Side-chain changes in a nanobody against a DUF6881 domain

The nanobody covered a surface of strands, loops and a short helix on its target, a DUF6881 domain-containing protein from Pseudomonadota. All structures and binding outcomes here were computed, and none was tested by experiment.

Target sequence: MNFIRVNWKHDLPSEPTTIYSEVDDSGWELRKVEVFANGAMGYASKLKSAGGTGLSKEPLPSLNEIAIDPQFDPVVISPDDFERIWKTAAS

Starting nanobody: QVQLVESGGGLVQAGGSLRLSCVVSGSINSFATFGWYRQAPGKQRELVAAIISDGVTKYVDSVKGRFTISKDNAKKTVYLQMNSLKPEDTADYFCNLLSFSRGLRIVWGQGTQVTVSS

Structure prediction before any mutation:
């Protein structure tokens, strides 16, 4: 089980600037939070979703694969960091 | 809903050339990153070349100067021009798409085999 944050450098108001993912050992996304530049959030899990956010229908790539494009800044985060943003988005 | 279909693989003599194509169907945003990967028998799949959304290209050292990745947005096609092929280039070649519209997604093609005989 890994928890990942991806910062995404862009000027598009309709796309998230930060994406948080809980990912199982096979690369499947279990929970996701999308944060937009204006502070709006979307979230998704198997049971519920909001803000138009949906779980990936494919295994996520590795951090190295994501980092090929420098517009993305992927890092591993702690479970506590993920839970904090999850509770904020899904409360 | 997004699909990738590779073509252009085959058998070629060392020193020869091949051009792989990867046709994209479905909707993609302009910020997608495309890559070509290869996997030889018994080996891990490795990146060969990538073209990011602003057109910047990246290559693994073993193919620099020999391979060129490009894209044609009008045809929704990504190409890998492979020149000066060597037997060690023998592998299954896969294109992929890293899409960031409404979340992080990766889509893979089915692959096309390239065999370089000595």
């Amino acid at each position: 089980m890994n928890f990942i944050r991806v910062n995404w450098k862009h000027d598009l108001p309709s796309e998230p600037t930060t994406i948080y993912s809980e990912v199982d050992d096979s690369g499947w996304e279990l929970r996701k939070v999308e944060v937009f530049a204006n502070g709006a959030m979307g979230y998704a899990s198997k049971l519920k979703s909001a803000g138009g956010t949906g779980l990936s229908k494919e295994p996520l790539p590795s951090l190295n694969e994501i980092a090929i494009d420098p517009q993305f800044d992927p890092v591993v985060i702690s479970p506590d960091d993920f839970e904090r943003i999850w509770k904020t988005a899904a409360s | 809903q997004v699909q990738l279909v590779e073509s252009g693989g085959g058998l070629v003599q060392a020193g020869g050339s091949l051009r792989l194509s990867c046709v994209v169907s479905g909707s993609i945003n302009s910020f997608a990153t495309f890559g070509w990967y290869r996997q030889a028998p018994g080996k891990q799949r490795e990146l060969v070349a990538a073209i990011i959304s602003d057109g910047v290209t990246k290559y693994v050292d073993s193919v620099k100067g020999r391979f060129t990745i490009s894209k044609d947005n009008a045809k929704k096609t990504v190409y890998l021009q492979m020149n000066s092929l060597k037997p060690e280039d023998t592998a299954d070649y896969f294109c992929n798409l890293l899409s960031f519209s409404r979340g992080l997604r990766i889509v893979w093609g089915q692959g096309t085999q390239v065999t370089v005989s000595s």

Positions are numbered sequentially along each chain, not by an antibody scheme. Changes were always to the binder, and each variant was built on and compared with the best design so far, called the template.

Variant 1 changed L to R at position 98 and G to Y at position 103, both in CDR3. The short version: likely worse binding. L98 had packed against target P61, while G103 only grazed target K32 and E34. The variant could not be placed reliably, but a charge at a nonpolar contact or a ring in place of glycine may have fitted poorly.

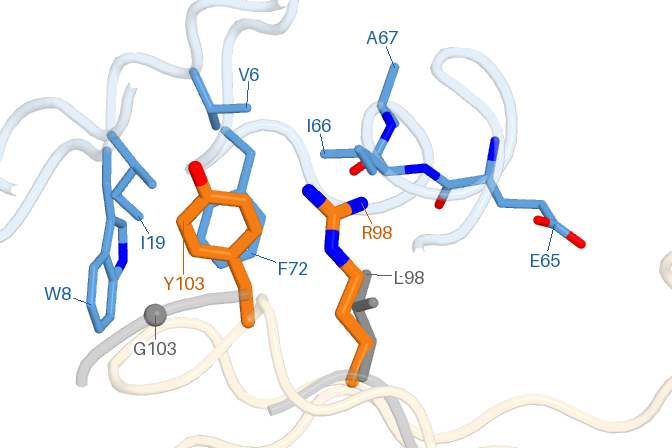
L98R and G103Y laid onto the earlier pose near target W8, I66 and F72, with old side chains gray, new ones orange and target residues blue. Throughout, dashed lines are the polar contacts of just the one model drawn; the description keeps to bonds found in a majority of the models.

Variant 2 changed I to V at position 52 in CDR2 and F to W at position 100 in CDR3. The predicted association seemed to hold. I52 had rested on target D69 and P70, and F100 on target W8 and F72. Both changes preserved hydrophobic character, though the new contacts were uncertain. The template stayed.

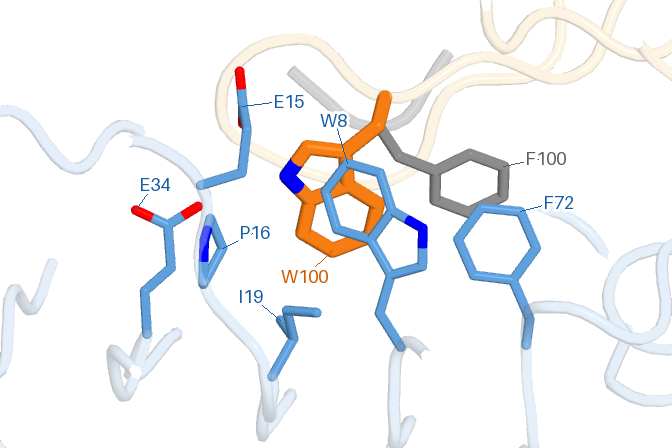
F100W with target W8, P16, I19 and F72.

Variant 3 changed F to Y at position 100 and I to K at position 106, both in CDR3. Versus the template, it was predicted to bind about equally well. Tyrosine retained the ring that had met target W8 and F72, and lysine's long stem might have replaced I106 against target P61, but no dependable pose showed this. Neither change was kept.

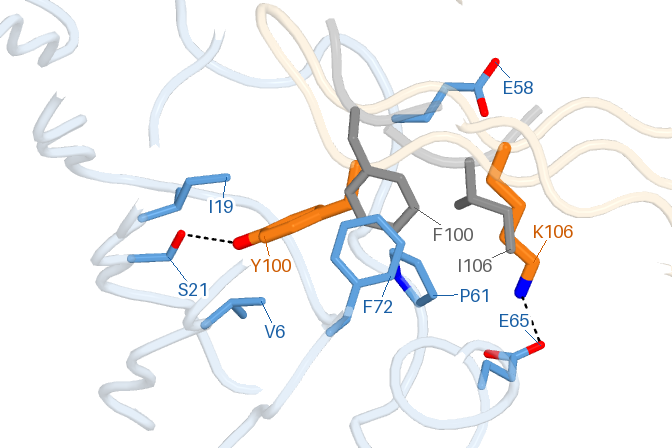
F100Y and I106K with target I19, P61, E65 and F72.

Variant 4 changed R to I at position 102 and R to K at position 105, both in CDR3. Its interface was predicted to bind worse. R102 had formed a salt bridge with target E34 and hydrogen bonds to the backbone of target G51 and G52, whereas R105 merely brushed target S56. Isoleucine's side chain can make neither interaction, a plausible cost, although the new pose was unresolved.

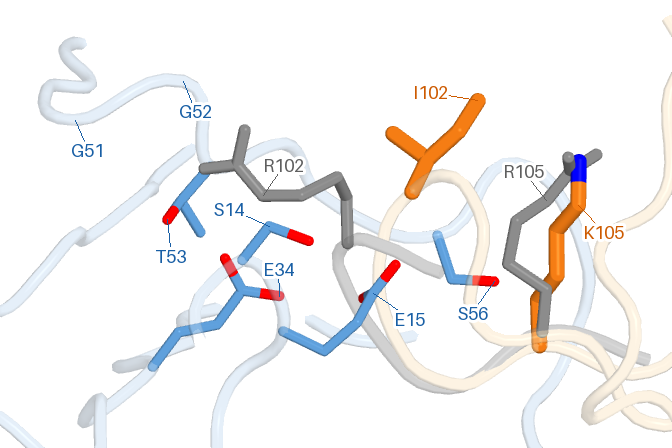
R102I and R105K laid onto the earlier pose near target E34, G51, G52 and S56.

Variant 5 changed T to S at position 33 in CDR1 and S to D at position 101 in CDR3. In short, much better binding was likely. S33 kept the hydrogen bond to target D69 and also packed against it, while D101 gave up serine's bond to target E15. The binder shifted: L98 reached target F72, F100 target P16 and L104 target V6, and R102 lost its salt bridge. Better hydrophobic seating may explain the gain, though neither change could be credited alone. This became the template.

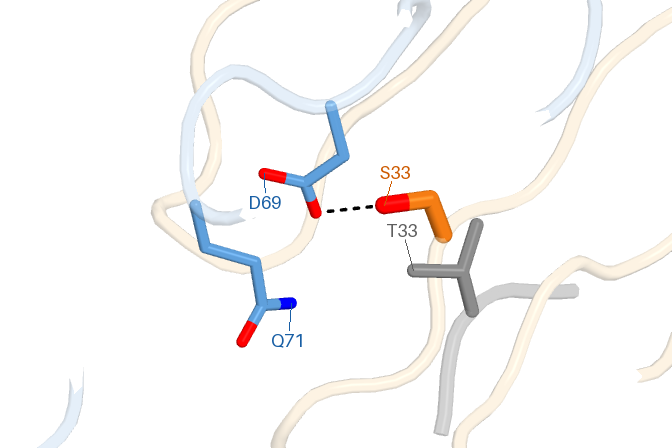
T33S with target D69 and Q71.

Variant 6 changed K to D at position 58 in CDR2 and L to Y at position 98 in CDR3. The modelled association deteriorated sharply. K58 had donated a hydrogen bond to the backbone of target I68, which aspartate cannot do. L98 had sat against target I66 and F72, where tyrosine may have been too bulky. No reliable pose emerged to test either idea.

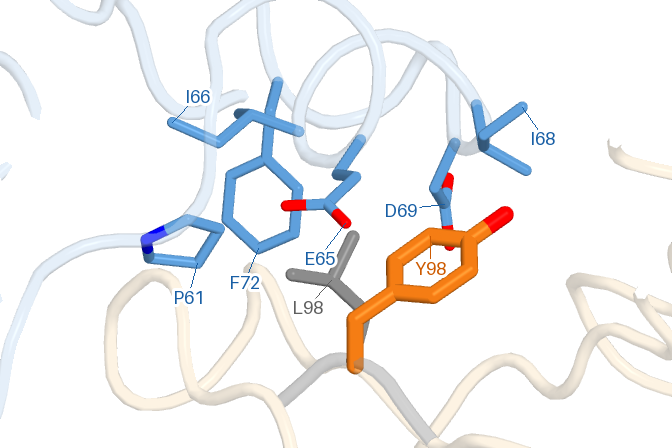
L98Y laid onto the earlier pose near target I66, D69 and F72.

Variant 7 changed S to G at position 53 in CDR2 and F to Y at position 100 in CDR3. Against the template, it was expected to bind far worse. Y100 kept the packing on target W8, P16 and I19 and added a hydrogen bond to target E34. G53, however, lost serine's bonds to target D69 and Q71, and S33 left target D69 as the binder shifted. Losing this polar network probably outweighed the new bond.

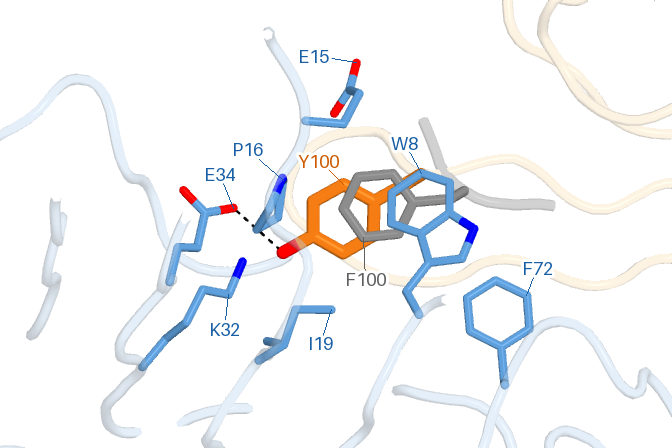
F100Y with target W8, P16, I19 and E34.

Variant 8 changed S to A at position 33 in CDR1 and R to E at position 105 in CDR3. This interface was computed to bind far worse. Alanine removed the hydroxyl that had bonded to target D69, and glutamate reversed the charge that had paired with target E58. Either could have been responsible, and the variant's placement was uncertain.

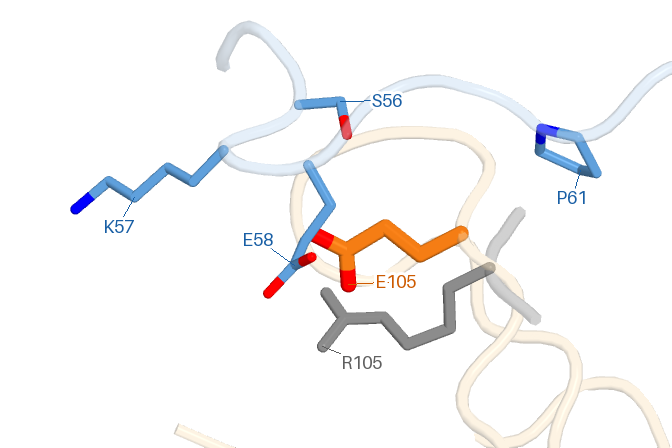
R105E with target S56, K57, E58 and P61.

Variant 9 changed I to V at position 52 in CDR2 and L to I at position 104 in CDR3. The short version: likely better binding. V52 stayed on target I68 and D69 but left P70. I104 kept leucine's contacts with target V6, I66 and F72 and added I19, suggesting that its branching suited this hydrophobic patch. R102 also gained a backbone hydrogen bond to target K32. Both changes entered the template.

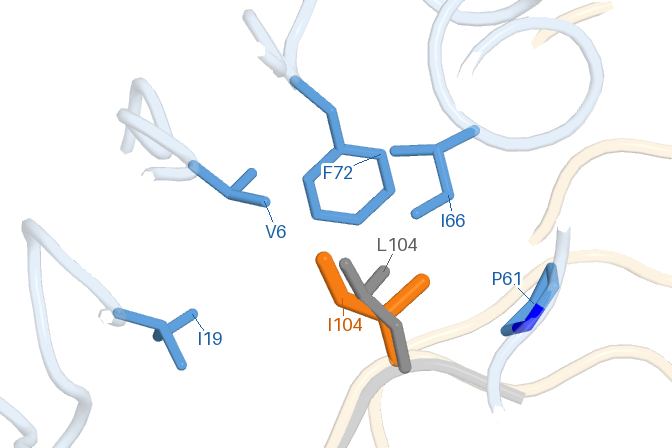
L104I with target V6, I19, I66 and F72.

Variant 10 changed F to Y at position 100 and I to Q at position 106, both in CDR3. The predicted association seemed to deteriorate. Y100 bonded to target E34 and traded packing on target E15 for F72. Q106 lay against target P61 and E65, as isoleucine had. The contacts did not explain the decline, though a polar amide may have suited the proline less well.

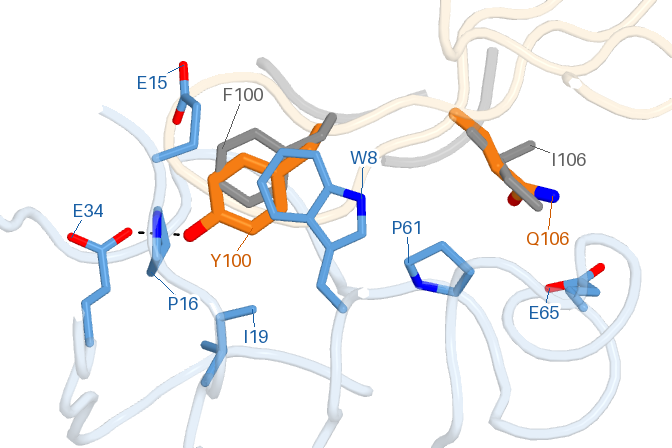
F100Y and I106Q with target W8, E34, P61 and E65.

Variant 11 changed L to G at position 98 and I to L at position 106, both in CDR3. Relative to the template, predicted binding was far worse. I106 had packed on target P61 and E65, and leucine was a conservative substitute. Glycine removed the side chain covering target I66 and F72, which seemed the likelier cause, although no trustworthy pose was found.

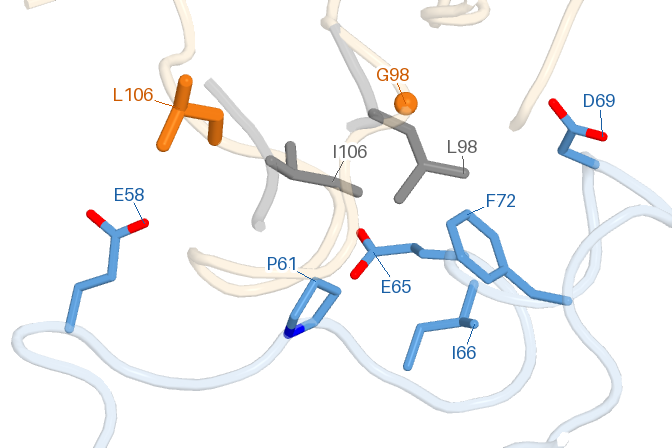
L98G and I106L laid onto the earlier pose near target P61, E65, I66 and F72.

Variant 12 changed A to P at position 32 in CDR1 and R to Y at position 105 in CDR3. Its interface was expected to bind far worse. Position 32 made no steady contact before or after. Y105 lost arginine's packing and salt bridge with target E58, a plausible cause. F31 also left target W8 and F100 left target P16, although R102 regained its salt bridge with target E34.

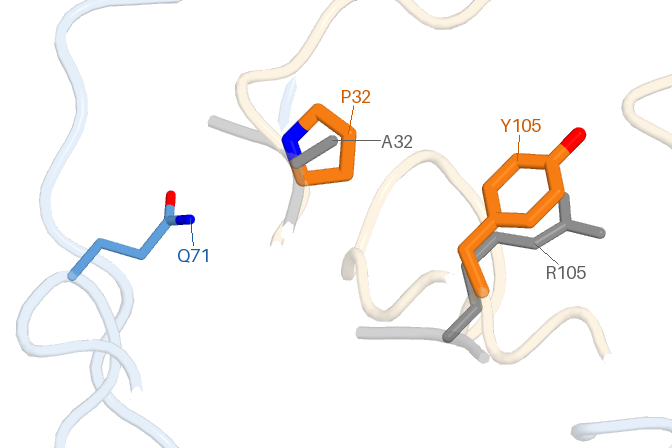
A32P and R105Y with target Q71, the old binder laid onto the new pose.

Variant 13 changed L to P at position 98 and F to G at position 100, both in CDR3. In brief, much worse binding was likely. L98 had covered target I66 and F72, and F100 target W8, E15, P16 and I19. The new pose was indeterminate, but the changes presumably stripped much of the hydrophobic contact and may have distorted the loop.

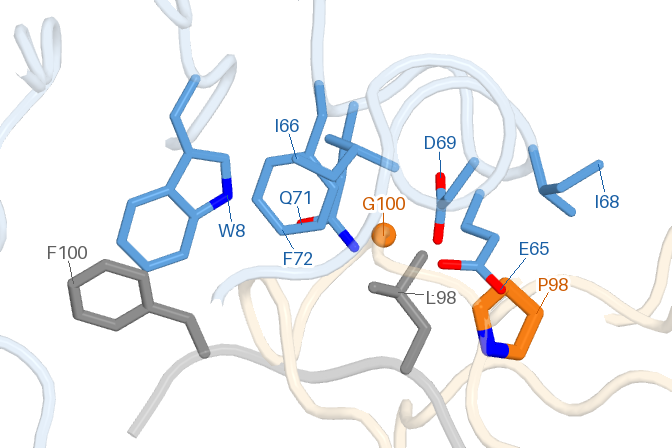
L98P and F100G laid onto the earlier pose near target W8, I66 and F72.

Variant 14 changed S to D at position 53 in CDR2 and I to M at position 106 in CDR3. The computed association deteriorated greatly. M106 preserved the packing on target P61 and E65, but D53 lost serine's hydrogen bonds to target D69 and Q71. A carboxylate facing another aspartate was probably repelled.

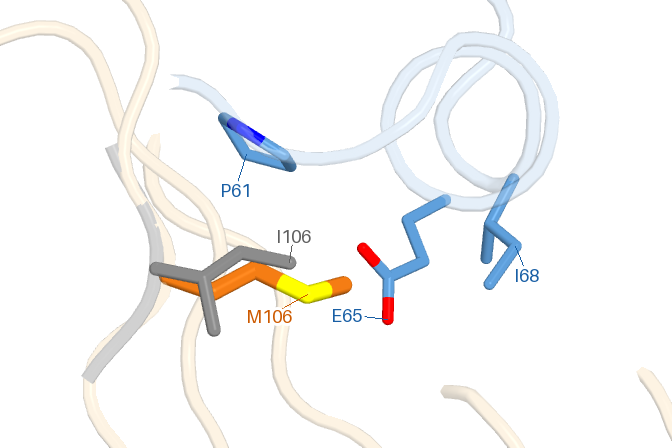
I106M with target P61, E65 and I68.

Variant 15 changed N to R at position 29 and S to I at position 30, both in CDR1. Versus the template, it was predicted to bind better. Neither original residue had touched the target steadily. R29 now formed a salt bridge with target E15, and I30 packed on target L12 and E15. This wider interface apparently outweighed losses elsewhere, including F31's contact with target W8. Both changes were carried forward.

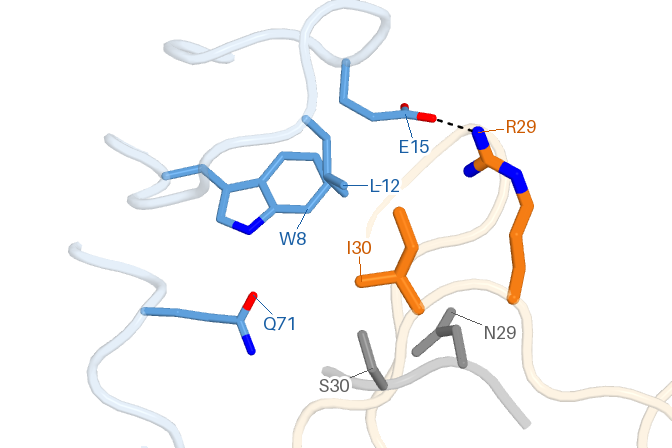
N29R and S30I with target W8, L12 and E15, the old binder laid onto the new pose.

Variant 16 changed S to D at position 53 in CDR2 and L to V at position 98 in CDR3. The interface was modelled as binding far worse. D53 again lost the bonds to target D69, and the shorter V98 touched target F72 but no longer I66. R29's salt bridge also disappeared. Both charge repulsion and thinner packing may have contributed.

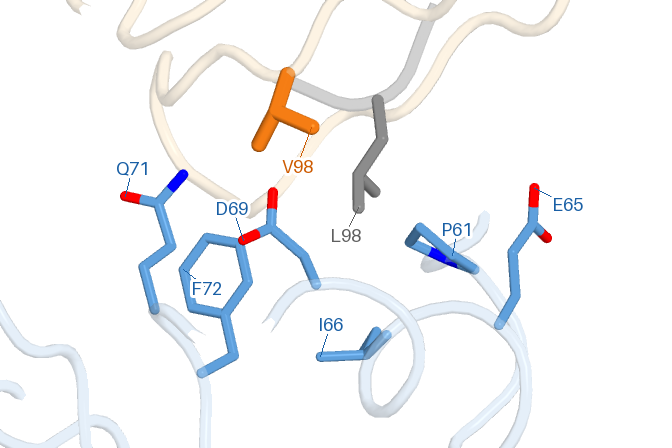
L98V with target I66, D69 and F72.

Variant 17 changed A to P at position 32 in CDR1 and F to Y at position 100 in CDR3. The short version: likely better binding. Y100 kept target W8, P16 and I19, added F72 and hydrogen-bonded to target E34. P32, like alanine, made no steady contact, but may have stiffened the loop as F31 reached target H10. Each change had appeared in poorer variants, so its value probably depended on the accompanying residues. This became the template.

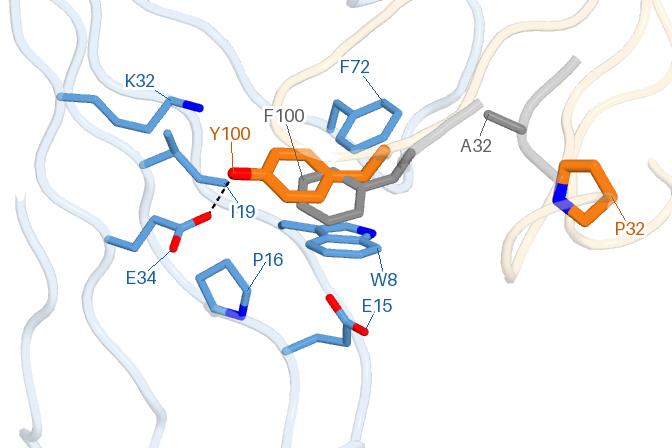
A32P and F100Y with target W8, P16, I19, E34 and F72.

Variant 18 changed L to I at position 98 and Y to S at position 100, both in CDR3. The predicted association deteriorated markedly. I98 touched target E65 instead of I66 and F72. S100 retained target W8 and F72 but lost P16, I19 and the bond to E34. Neither replacement appeared to fill the hydrophobic surface as well.

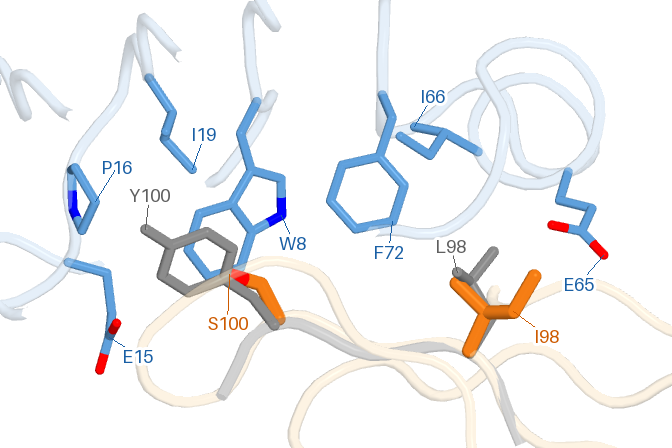
L98I and Y100S with target W8, I19, E65, I66 and F72.

Variant 19 changed F to P at position 31 in CDR1 and R to Y at position 105 in CDR3. Against the template, it was expected to bind worse. F31 had packed on target W8, H10 and L12 and bonded through its backbone to target Q71, which proline only grazed. Y105 could not sustain the salt bridge with target E58. Either loss could account for the decline.

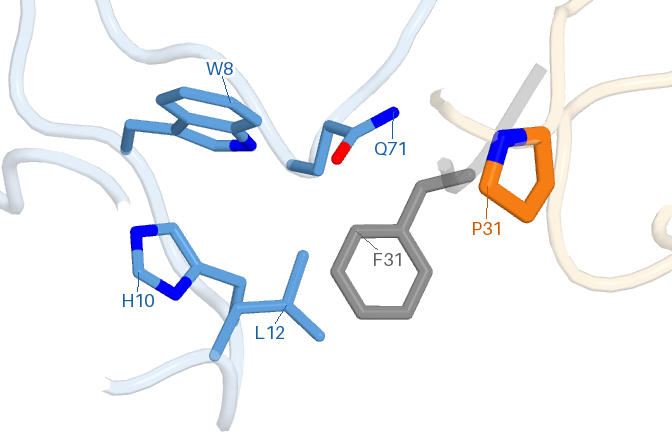
F31P with target W8, H10, L12 and Q71.

The best design was variant 17, with a confidently modelled interface and predicted binding far better than the start. It carried R29, I30, P32, S33, V52, Y100, D101 and I104.

Final nanobody: QVQLVESGGGLVQAGGSLRLSCVVSGSIRIFPSFGWYRQAPGKQRELVAAIVSDGVTKYVDSVKGRFTISKDNAKKTVYLQMNSLKPEDTADYFCNLLSYDRGIRIVWGQGTQVTVSS

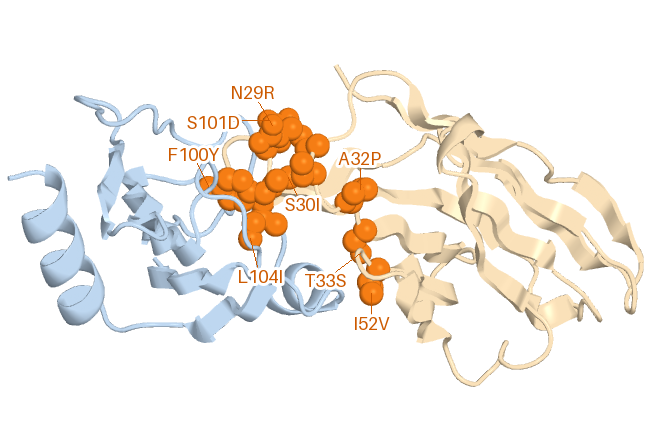
The final complex, with the target pale blue, the binder pale orange and side chains that differ from the start as orange spheres.

Since the changes came in pairs, preferences at single positions remain inferences. The predictions favored covering the target's hydrophobic patch of V6, W8, I19, I66 and F72 with leucine at binder position 98, an aromatic ring at 100 and a branched aliphatic residue at 104. Tyrosine at 100 could also bond to target E34. Binder I30 and F31 extended the packing toward target L12, and I106 covered target P61.

Around this core, the predictions favored small hydroxyl side chains at binder positions 33 and 53 for target D69 and Q71, and arginines at 29 and 105 for target E15 and E58. Binder K58 and R102 supplied hydrogen bonds to the target's backbone. The changes to avoid, on these predictions, were replacing L98, removing the rings at 31 or 100, losing the hydroxyls at 33 or 53, giving up the positive charge at 105, and placing acidic side chains against target D69 or E58.